Biochemist: An aspartate sits among hydrophobic side chains on the helical face of our target, a pectinesterase inhibitor domain-containing protein from Papaver somniferum.

The target sequence is MNQILLSNNENPQIKHKMNMSLIKTLTIQTSMHNAAKEEEKRIHLLLHPKPGMIFYGANAKSKNADLRGLGVISMQTCLQNATSIHSYIGKIFKDGKTRPDIKPIITFCLDNYSDAIRSVQKATASFKSKDYRSANTQLNVALDDSLMCEYGFKEILLDESPVVSPFTKQNGDIFQLAGISIAITNMVQ

The starting minibinder, 65 residues long, is MDIEDLSIDLLKRIIYRVLKQLEREGVLSEEEVEEEMKKVSETSDNEEVIRILKKFMKEIIESFK

This is the structural model for those sequences.
Amino acid sequence: MNQILLSNNENPQIKHKMNMSLIKTLTIQTSMHNAAKEEEKRIHLLLHPKPGMIFYGANAKSKNADLRGLGVISMQTCLQNATSIHSYIGKIFKDGKTRPDIKPIITFCLDNYSDAIRSVQKATASFKSKDYRSANTQLNVALDDSLMCEYGFKEILLDESPVVSPFTKQNGDIFQLAGISIAITNMVQ
Amino acid sequence: MDIEDLSIDLLKRIIYRVLKQLEREGVLSEEEVEEEMKKVSETSDNEEVIRILKKFMKEIIESFK
């Protein structure tokens, strides 16, 4: 029963609520890590090294390793979500009740999320290898893919009656998860 | 997220990605994409950039019909 209620493929509202909680947690952990890093810098500047004193420079490197761990987690979360969203959009496309006039937009979104999946995979590999420039570039591709899907719905009708996006929450989740991943990538450099 | 809240640099990047997708779909040639991006790079008016993005979003959606 609980597994069915928690299925990312079956209940997008529950998935969105889980993403919002995770995004808040990742944001808080990233902010706390940055604040702790800044406090360690202040302590280091105030201390006068004495013979035999060992600074907690290993703590600074350990905190960067913790931040790199958060980066991998945020990118894996982004990948899991992009994959689930792609699957969900595919189900909507195949649904016989889906309006024919929005099917081209849904196909556009499928292409965007296929590209986002590939881009997050490349970003994760680049991040793990400390190629942060490449990771940043690929994460921005995924961020842009979520925006293109969202604005595909908002911009499409010649009769000036915009279609409400059925994926606004999903697109927002990827935008935020990619954004958190970009921020972490910039912090570890 | 409203399109009017996006920075001009982000809007131009999204235009580039839409143009590259139109190229992959065979709607635009590589030369046409390069020419359009030159025009976009020279534009500093947010409203004009948004208008260009809306134009090419319509074209890419039409390509899937």

How do they meet?

Structural biologist: Every structure and outcome here is computed from models of the complex, not measured. That aspartate is Asp144, and it pairs with Arg13 and Arg17 on the binder's first helix. The binder's third helix covers the target's Phe108, and its N-terminal loop lies against the target's Tyr151. In our discussion, residues numbered above 65 are the target's, and the rest are the binder's.

Biochemist: The starting design is our running best. What does I3V+R13Y do to it?

Structural biologist: Ile3 rests on Tyr151, while Arg13 hydrogen-bonds to Asn140 and forms a salt bridge with Asp144. The design ranks far worse, with no reliable placement on the target. Tyrosine cannot supply arginine's charge, a plausible cause, though the smaller valine may contribute.

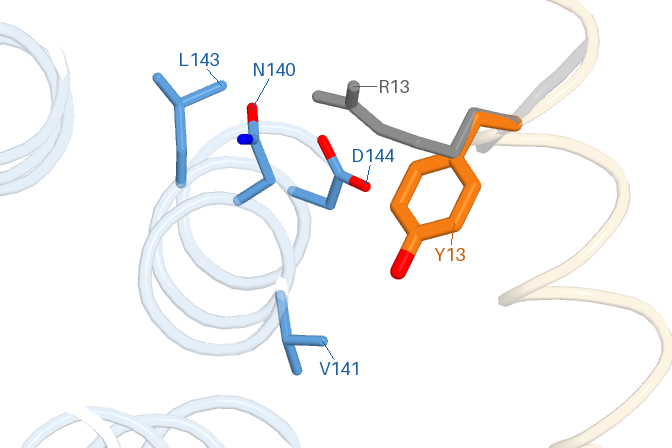
R13Y overlaid on the earlier pose, with the old side chain gray, the new one orange, and the target's Asn140 and Asp144 blue. Dashes in these pictures mark polar contacts in a single prediction; a bond that most other predictions lack is treated as absent in the text.

Biochemist: What about D2Y+I61A?

Structural biologist: Asp2 only grazes Tyr151 and Lys154, whereas Ile61 nestles against Ile105, Phe108 and Ile156. The predicted loss is large, and the binder's position becomes uncertain. Alanine probably leaves that hydrophobic patch underfilled, but its effect cannot be separated from the tyrosine's.

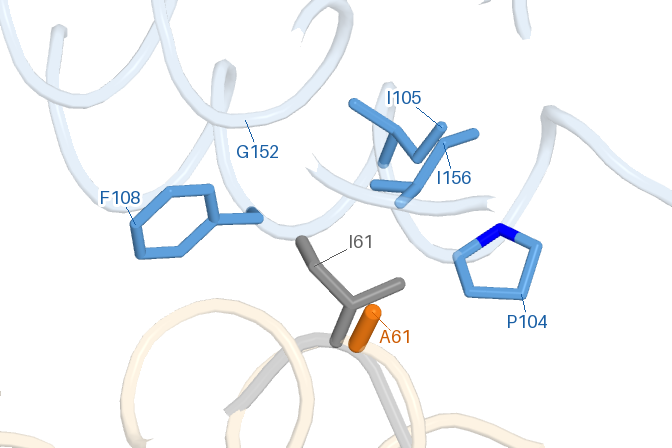
I61A overlaid on the earlier pose, beside the target's Ile105, Phe108 and Ile156.

Biochemist: And D2Y+L10I+I61M?

Structural biologist: Besides those two positions, this changes Leu10, which lies against Leu147. It ranks far worse. Met61 keeps the isoleucine's partners, but Tyr2 and Ile10 make only glancing contact, the binder shifts, and Arg17 loses its salt bridge to Asp144. Branching closer to the backbone may leave position 10 short of its partner.

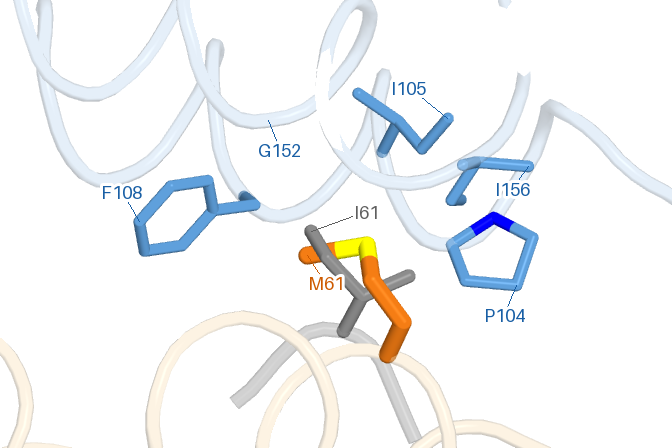
I61M with the target's Ile105, Phe108 and Ile156.

Biochemist: How does R13K+F64Y fare?

Structural biologist: Arg13 holds Asn140 and Asp144, and Phe64 spreads over Pro104, Thr107, Phe108 and Asp111. The modelled interface deteriorates sharply. Lys13 keeps the hydrogen bond and salt bridge, and Tyr64 even adds a hydrogen bond to Asp111. Only the close packing at position 13 disappears, so arginine's flat guanidinium may matter, but the contacts hardly explain so large a drop.

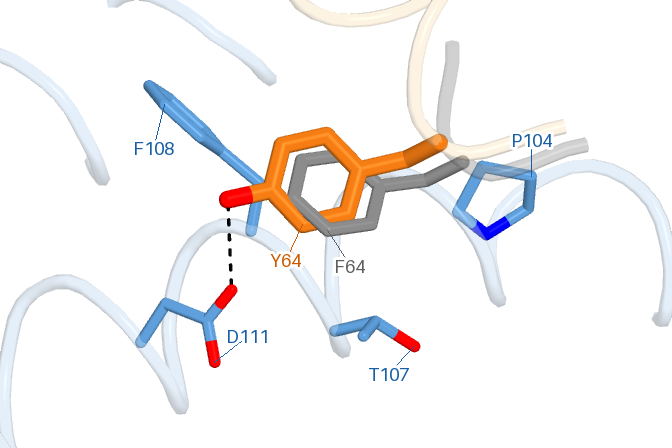
F64Y with the target's Pro104, Thr107, Phe108 and Asp111.

Biochemist: What happens with L10N+R13Y+K54Y?

Structural biologist: Leu10 meets Leu147, Arg13 pairs with Asp144, and Lys54 pairs with Glu155. This design is far inferior by the score and has no dependable binding orientation. Removing two positive charges from an acidic surface while making a hydrophobic position polar offers several possible causes.

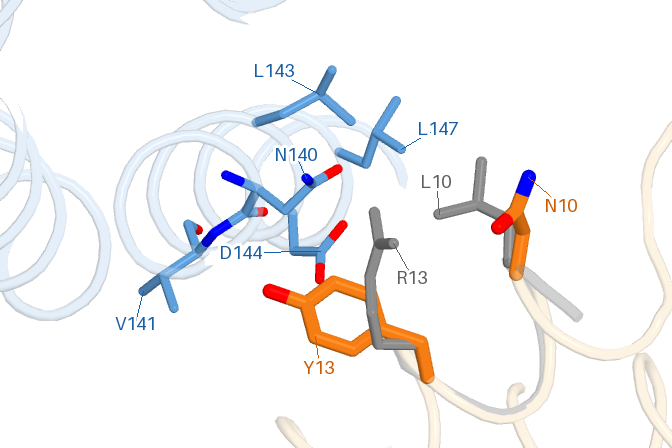
R13Y and L10N overlaid on the earlier pose, near the target's Asn140, Asp144 and Leu147.

Biochemist: And R13K+N46K+F64Y?

Structural biologist: Arg13 and Phe64 start with the partners I described, and Asn46 has no lasting target contact. It is predicted to bind much worse. The binder moves, Lys13 keeps only its salt bridge, and Tyr64 leaves Phe108 to lie against Lys103 and Pro104. Lys46 stays clear of the target, so the replacements shared with R13K+F64Y seem the likelier cause.

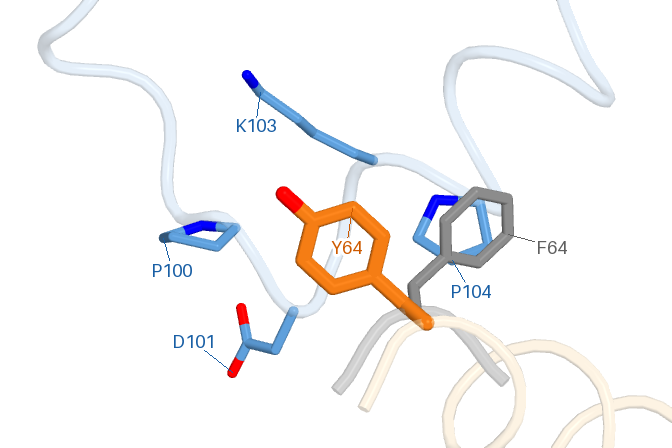
F64Y near the target's Lys103 and Pro104, with the old binder overlaid on the new pose.

Biochemist: What does K54R+K58M bring?

Structural biologist: Lys54 forms a salt bridge with Glu155, which Lys58 just brushes. The result is a large predicted loss. Arg54 keeps the bridge and Met58 skims Ile156, so the contacts do not account for it. Losing a positive charge near Glu155 is one possibility.

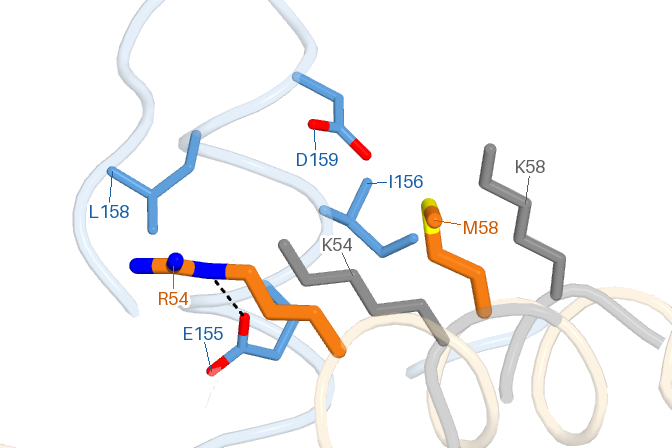
K54R and K58M beside the target's Glu155 and Ile156.

Biochemist: How about I3L+E25F?

Structural biologist: Ile3 rests on Tyr151, and Glu25 sits close to the similarly charged Asp111. The modelled interface improves, and this becomes the running best. Leu3 reaches both Tyr151 and Glu155, while Phe25 lies against Asp111. Nearby, Arg24 gains a salt bridge to Asp111 and Gln21 a hydrogen bond to Asn112. Relieving the repulsion probably lets this end of the helix settle, though either replacement could contribute.

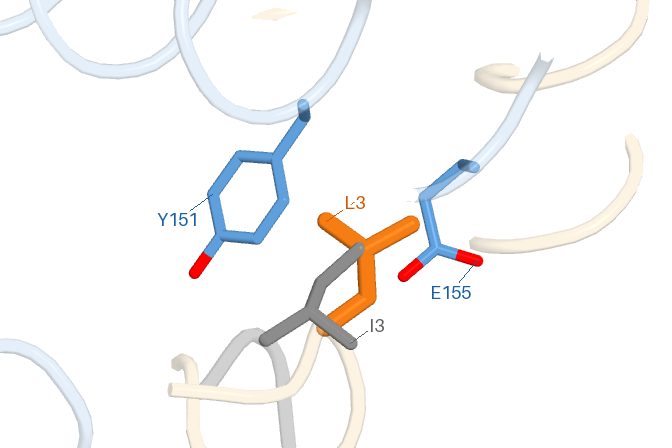
I3L with the target's Tyr151 and Glu155.

Biochemist: With those carried forward, what does L3V+R24E do?

Structural biologist: Leu3 spans Tyr151 and Glu155, and Arg24 pairs with Asp111, although it is also near the positive Arg118. The design ranks worse. Val3 keeps Tyr151, adding a backbone hydrogen bond, but loses Glu155. Glu24 finds no steady partner, and in the shifted pose Gln21 leaves Phe108 and Asp111. An acid near Asp111 again looks unfavorable, though the shorter valine may share the blame.

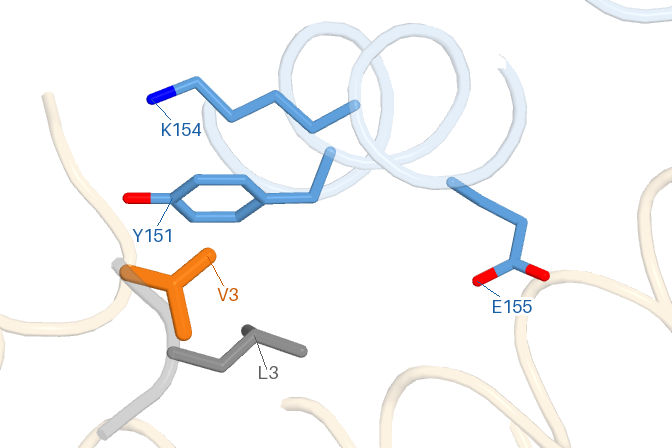
L3V with the target's Tyr151, Lys154 and Glu155.

Biochemist: And V18A+I60Q?

Structural biologist: Val18 touches Met148, and Ile60 leans on Phe108. Predicted binding is much worse. Ala18 no longer reaches the target, while Gln60 stays on Phe108. Arg17 finds other acidic partners but stops lying against Asp144 and Met148. Both replacements remove hydrophobic surface, which probably loosens the middle of the interface.

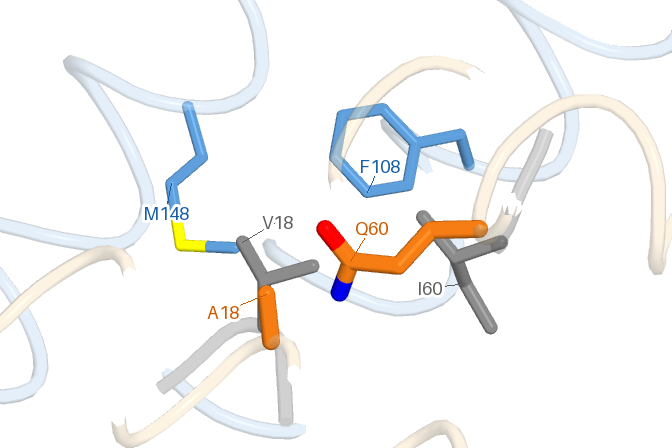
I60Q and V18A with the target's Phe108 and Met148.

Biochemist: What comes of R13K+Y16F+I52T?

Structural biologist: Of these, only Arg13 has steady target contacts, with Asn140 and Asp144. The design ranks far worse and cannot be placed with confidence. Lysine at 13 is again suspect, although threonine at 52 could also disturb the binder's own fold.

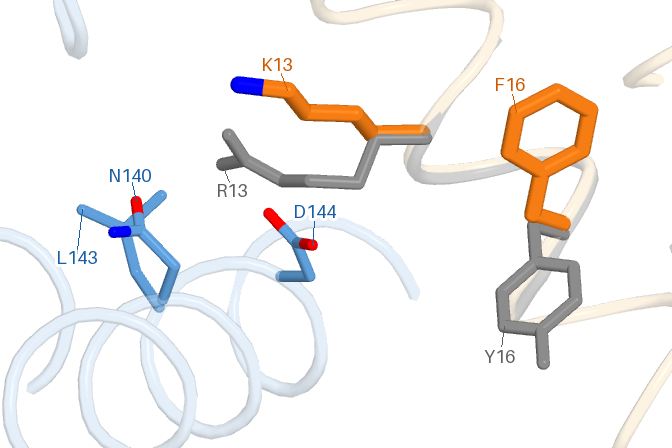
R13K and Y16F overlaid on the earlier pose, near the target's Asn140 and Asp144.

Biochemist: How does D2G+I14M+I60L compare?

Structural biologist: Asp2 grazes Tyr151, Ile14 meets Asp144, Leu147 and Met148, and Ile60 rests on Phe108. It is inferior by the score. Gly2 stays peripheral, Met14 keeps Leu147 and Met148, and Leu60 keeps Phe108. Met57 gains Ile156, but Arg17 loses its packing against Asp144 and Gln21 slips off Phe108, which may outweigh that gain.

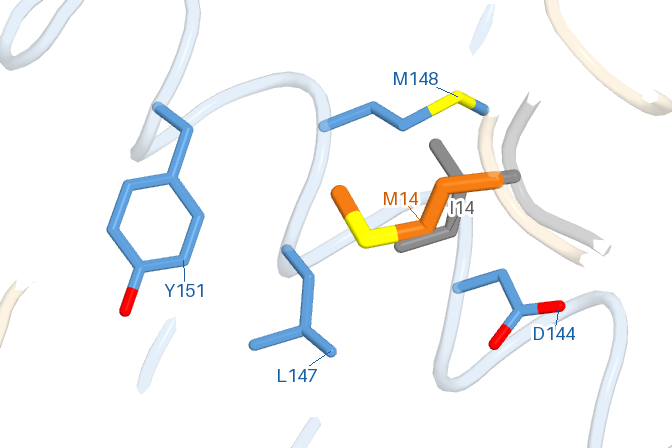
I14M with the target's Asp144, Leu147 and Met148.

Biochemist: And M1P+L10V+I60L?

Structural biologist: Met1 makes a backbone hydrogen bond to Tyr151, Leu10 contacts Leu147, and Ile60 contacts Phe108. This gives a predicted loss. Pro1 keeps the bond and adds Leu147 and Phe175, and Leu60 stays on Phe108. However, Val10 scarcely reaches the target, and Arg17 trades its Asp144 salt bridge for one with Asp115. As with isoleucine, position 10 may lack reach.

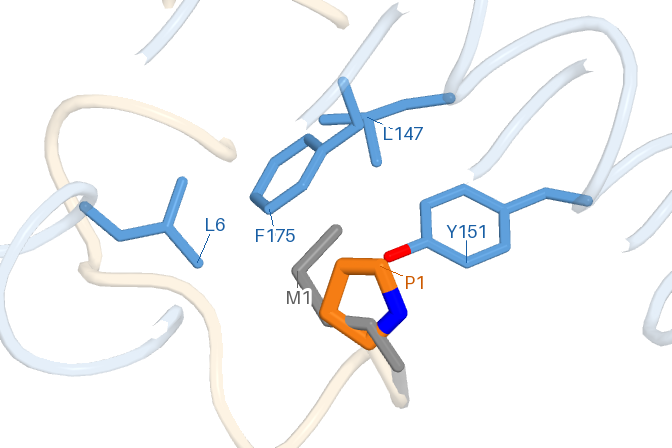
M1P near the target's Leu147, Tyr151 and Phe175, with the old binder overlaid on the new pose.

Biochemist: What about M1Q+D2I+R13H?

Structural biologist: Met1 and Asp2 lie by Tyr151, and Arg13 links Asn140 and Asp144. The modelled interface deteriorates greatly. Gln1 has no stable contact, Ile2 meets Lys154, and the shift pulls Leu3 off its partners. His13 hydrogen-bonds to Asp144, but the salt bridge and the Asn140 bond are gone. Histidine, shorter and mostly neutral, is probably a poor substitute here.

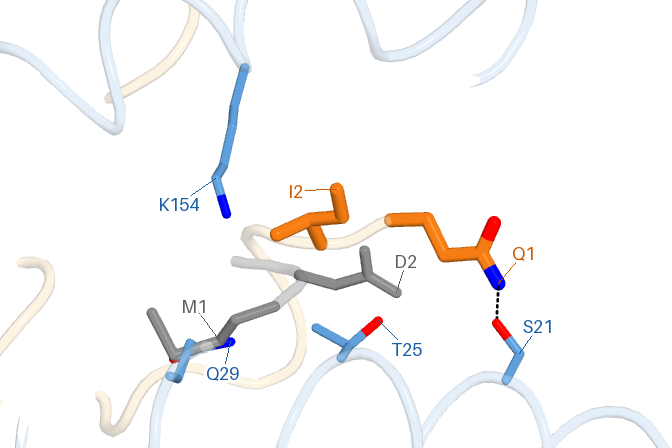
M1Q and D2I near the target's Ser21, Thr25, Gln29 and Lys154, with the old binder overlaid on the new pose.

Biochemist: How does D2G+I14M+E62D fare?

Structural biologist: Asp2 skirts Tyr151, Ile14 touches Asp144, Leu147 and Met148, and Glu62 has no lasting target contact. It is predicted to bind better and becomes the running best. Gly2 and Asp62 contribute little direct contact, Met14 lies on Leu147 and Met148, and Met57 gains Ile156. Flexible methionine may suit that hydrophobic pair. Unlike in D2G+I14M+I60L, Arg17 and Gln21 keep their packing, which suggests Leu60 was costly, although Asp62 could be helping indirectly.

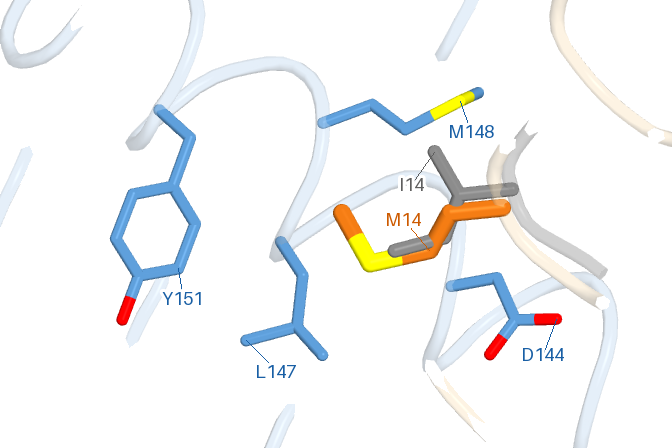
I14M beside the target's Leu147, Met148 and Tyr151.

Biochemist: Building on that design, what does R17F+Q21S+M57I do?

Structural biologist: Arg17 lies along Val141 and Met148 and pairs with Asp144. Gln21 touches Phe108 and hydrogen-bonds to Asp111 and Asn112, while Met57 meets Phe108, Tyr151 and Ile156. The predicted loss is large, with no trustworthy pose. Phenylalanine cannot form the salt bridge, and serine and isoleucine have less reach, so any of them could be responsible.

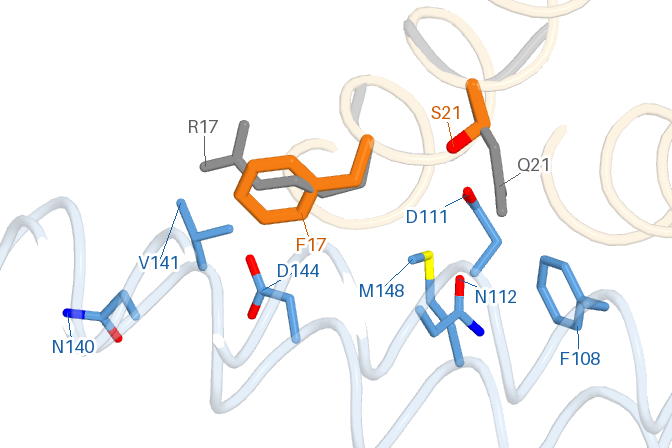
R17F and Q21S overlaid on the earlier pose, near the target's Phe108, Asp111, Asn112, Asp144 and Met148.

Biochemist: And L3I+R13K+I60L?

Structural biologist: Leu3 covers Tyr151 and Glu155, Arg13 holds Asn140 and Asp144, and Ile60 sits on Phe108. It ranks far worse, and the binder shifts. Ile3 retains only Glu155, Leu60 moves to Pro104, and Lys13 keeps its salt bridge but exchanges Asn140 for Met148. Arg17 loses its bridge to Asp144. Lysine may hold the helix in register less well than arginine, though it never appears alone.

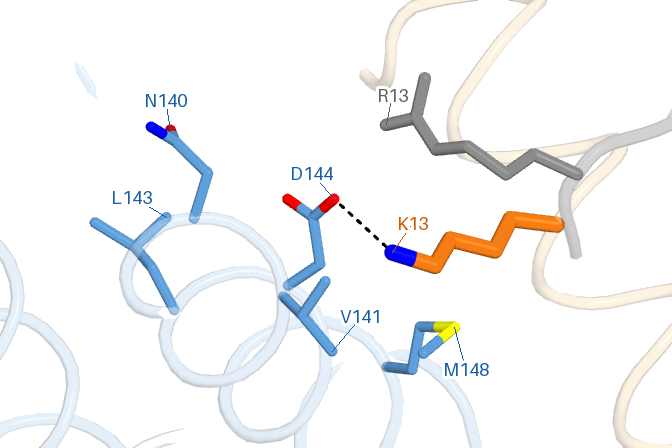
R13K with the target's Asn140, Asp144 and Met148.

Biochemist: What does L3R+L6M do?

Structural biologist: Both leucines rest on Tyr151, and Leu3 also touches Glu155. The design is predicted to bind worse. Both new residues keep those contacts, and Arg3 adds a salt bridge to Glu155 and a backbone hydrogen bond to Tyr151, so the contacts leave the loss unexplained. An exposed salt bridge may not repay the cost of ordering longer side chains.

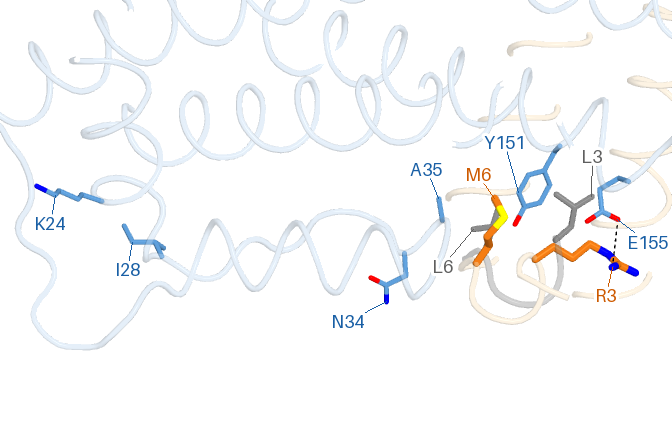
L3R and L6M with the target's Tyr151 and Glu155.

Biochemist: Which design is best overall?

Structural biologist: The one carrying D2G+I3L+I14M+E25F+E62D. It ranks far better than the start, and its interface is confidently predicted.

Its sequence is MGLEDLSIDLLKRMIYRVLKQLERFGVLSEEEVEEEMKKVSETSDNEEVIRILKKFMKEIIDSFK

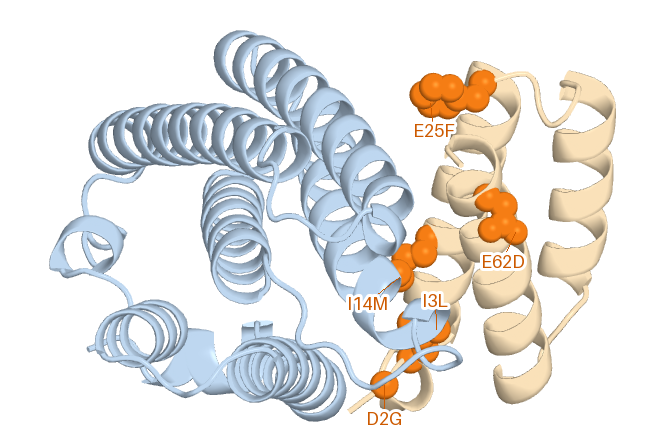
The whole final complex, with the target pale blue, the binder pale orange, and side chains that differ from the start as orange spheres.

Biochemist: So what does this target want from a binder?

Structural biologist: The predictions favor arginines at 13 and 17 around Asp144, with Arg13 also bonding to Asn140. They favor hydrophobic side chains with enough reach: Leu10 and Met14 against Leu147 and Met148, Leu3 and Leu6 against Tyr151, and Met57, Ile60, Ile61 and Phe64 around Phe108. At the edges, Lys54 pairs with Glu155, and Asp111 is best met by Gln21, Arg24 and an uncharged Phe25.

They disfavor acids near Asp111, smaller or polar residues at the hydrophobic positions, and replacing Arg13, even with lysine. Close substitutes such as Leu60 or Ile10 also appear only in designs that rank worse, and an extra polar bond does not guarantee a predicted gain. Because the replacements always come in groups, each preference for a single position remains an inference.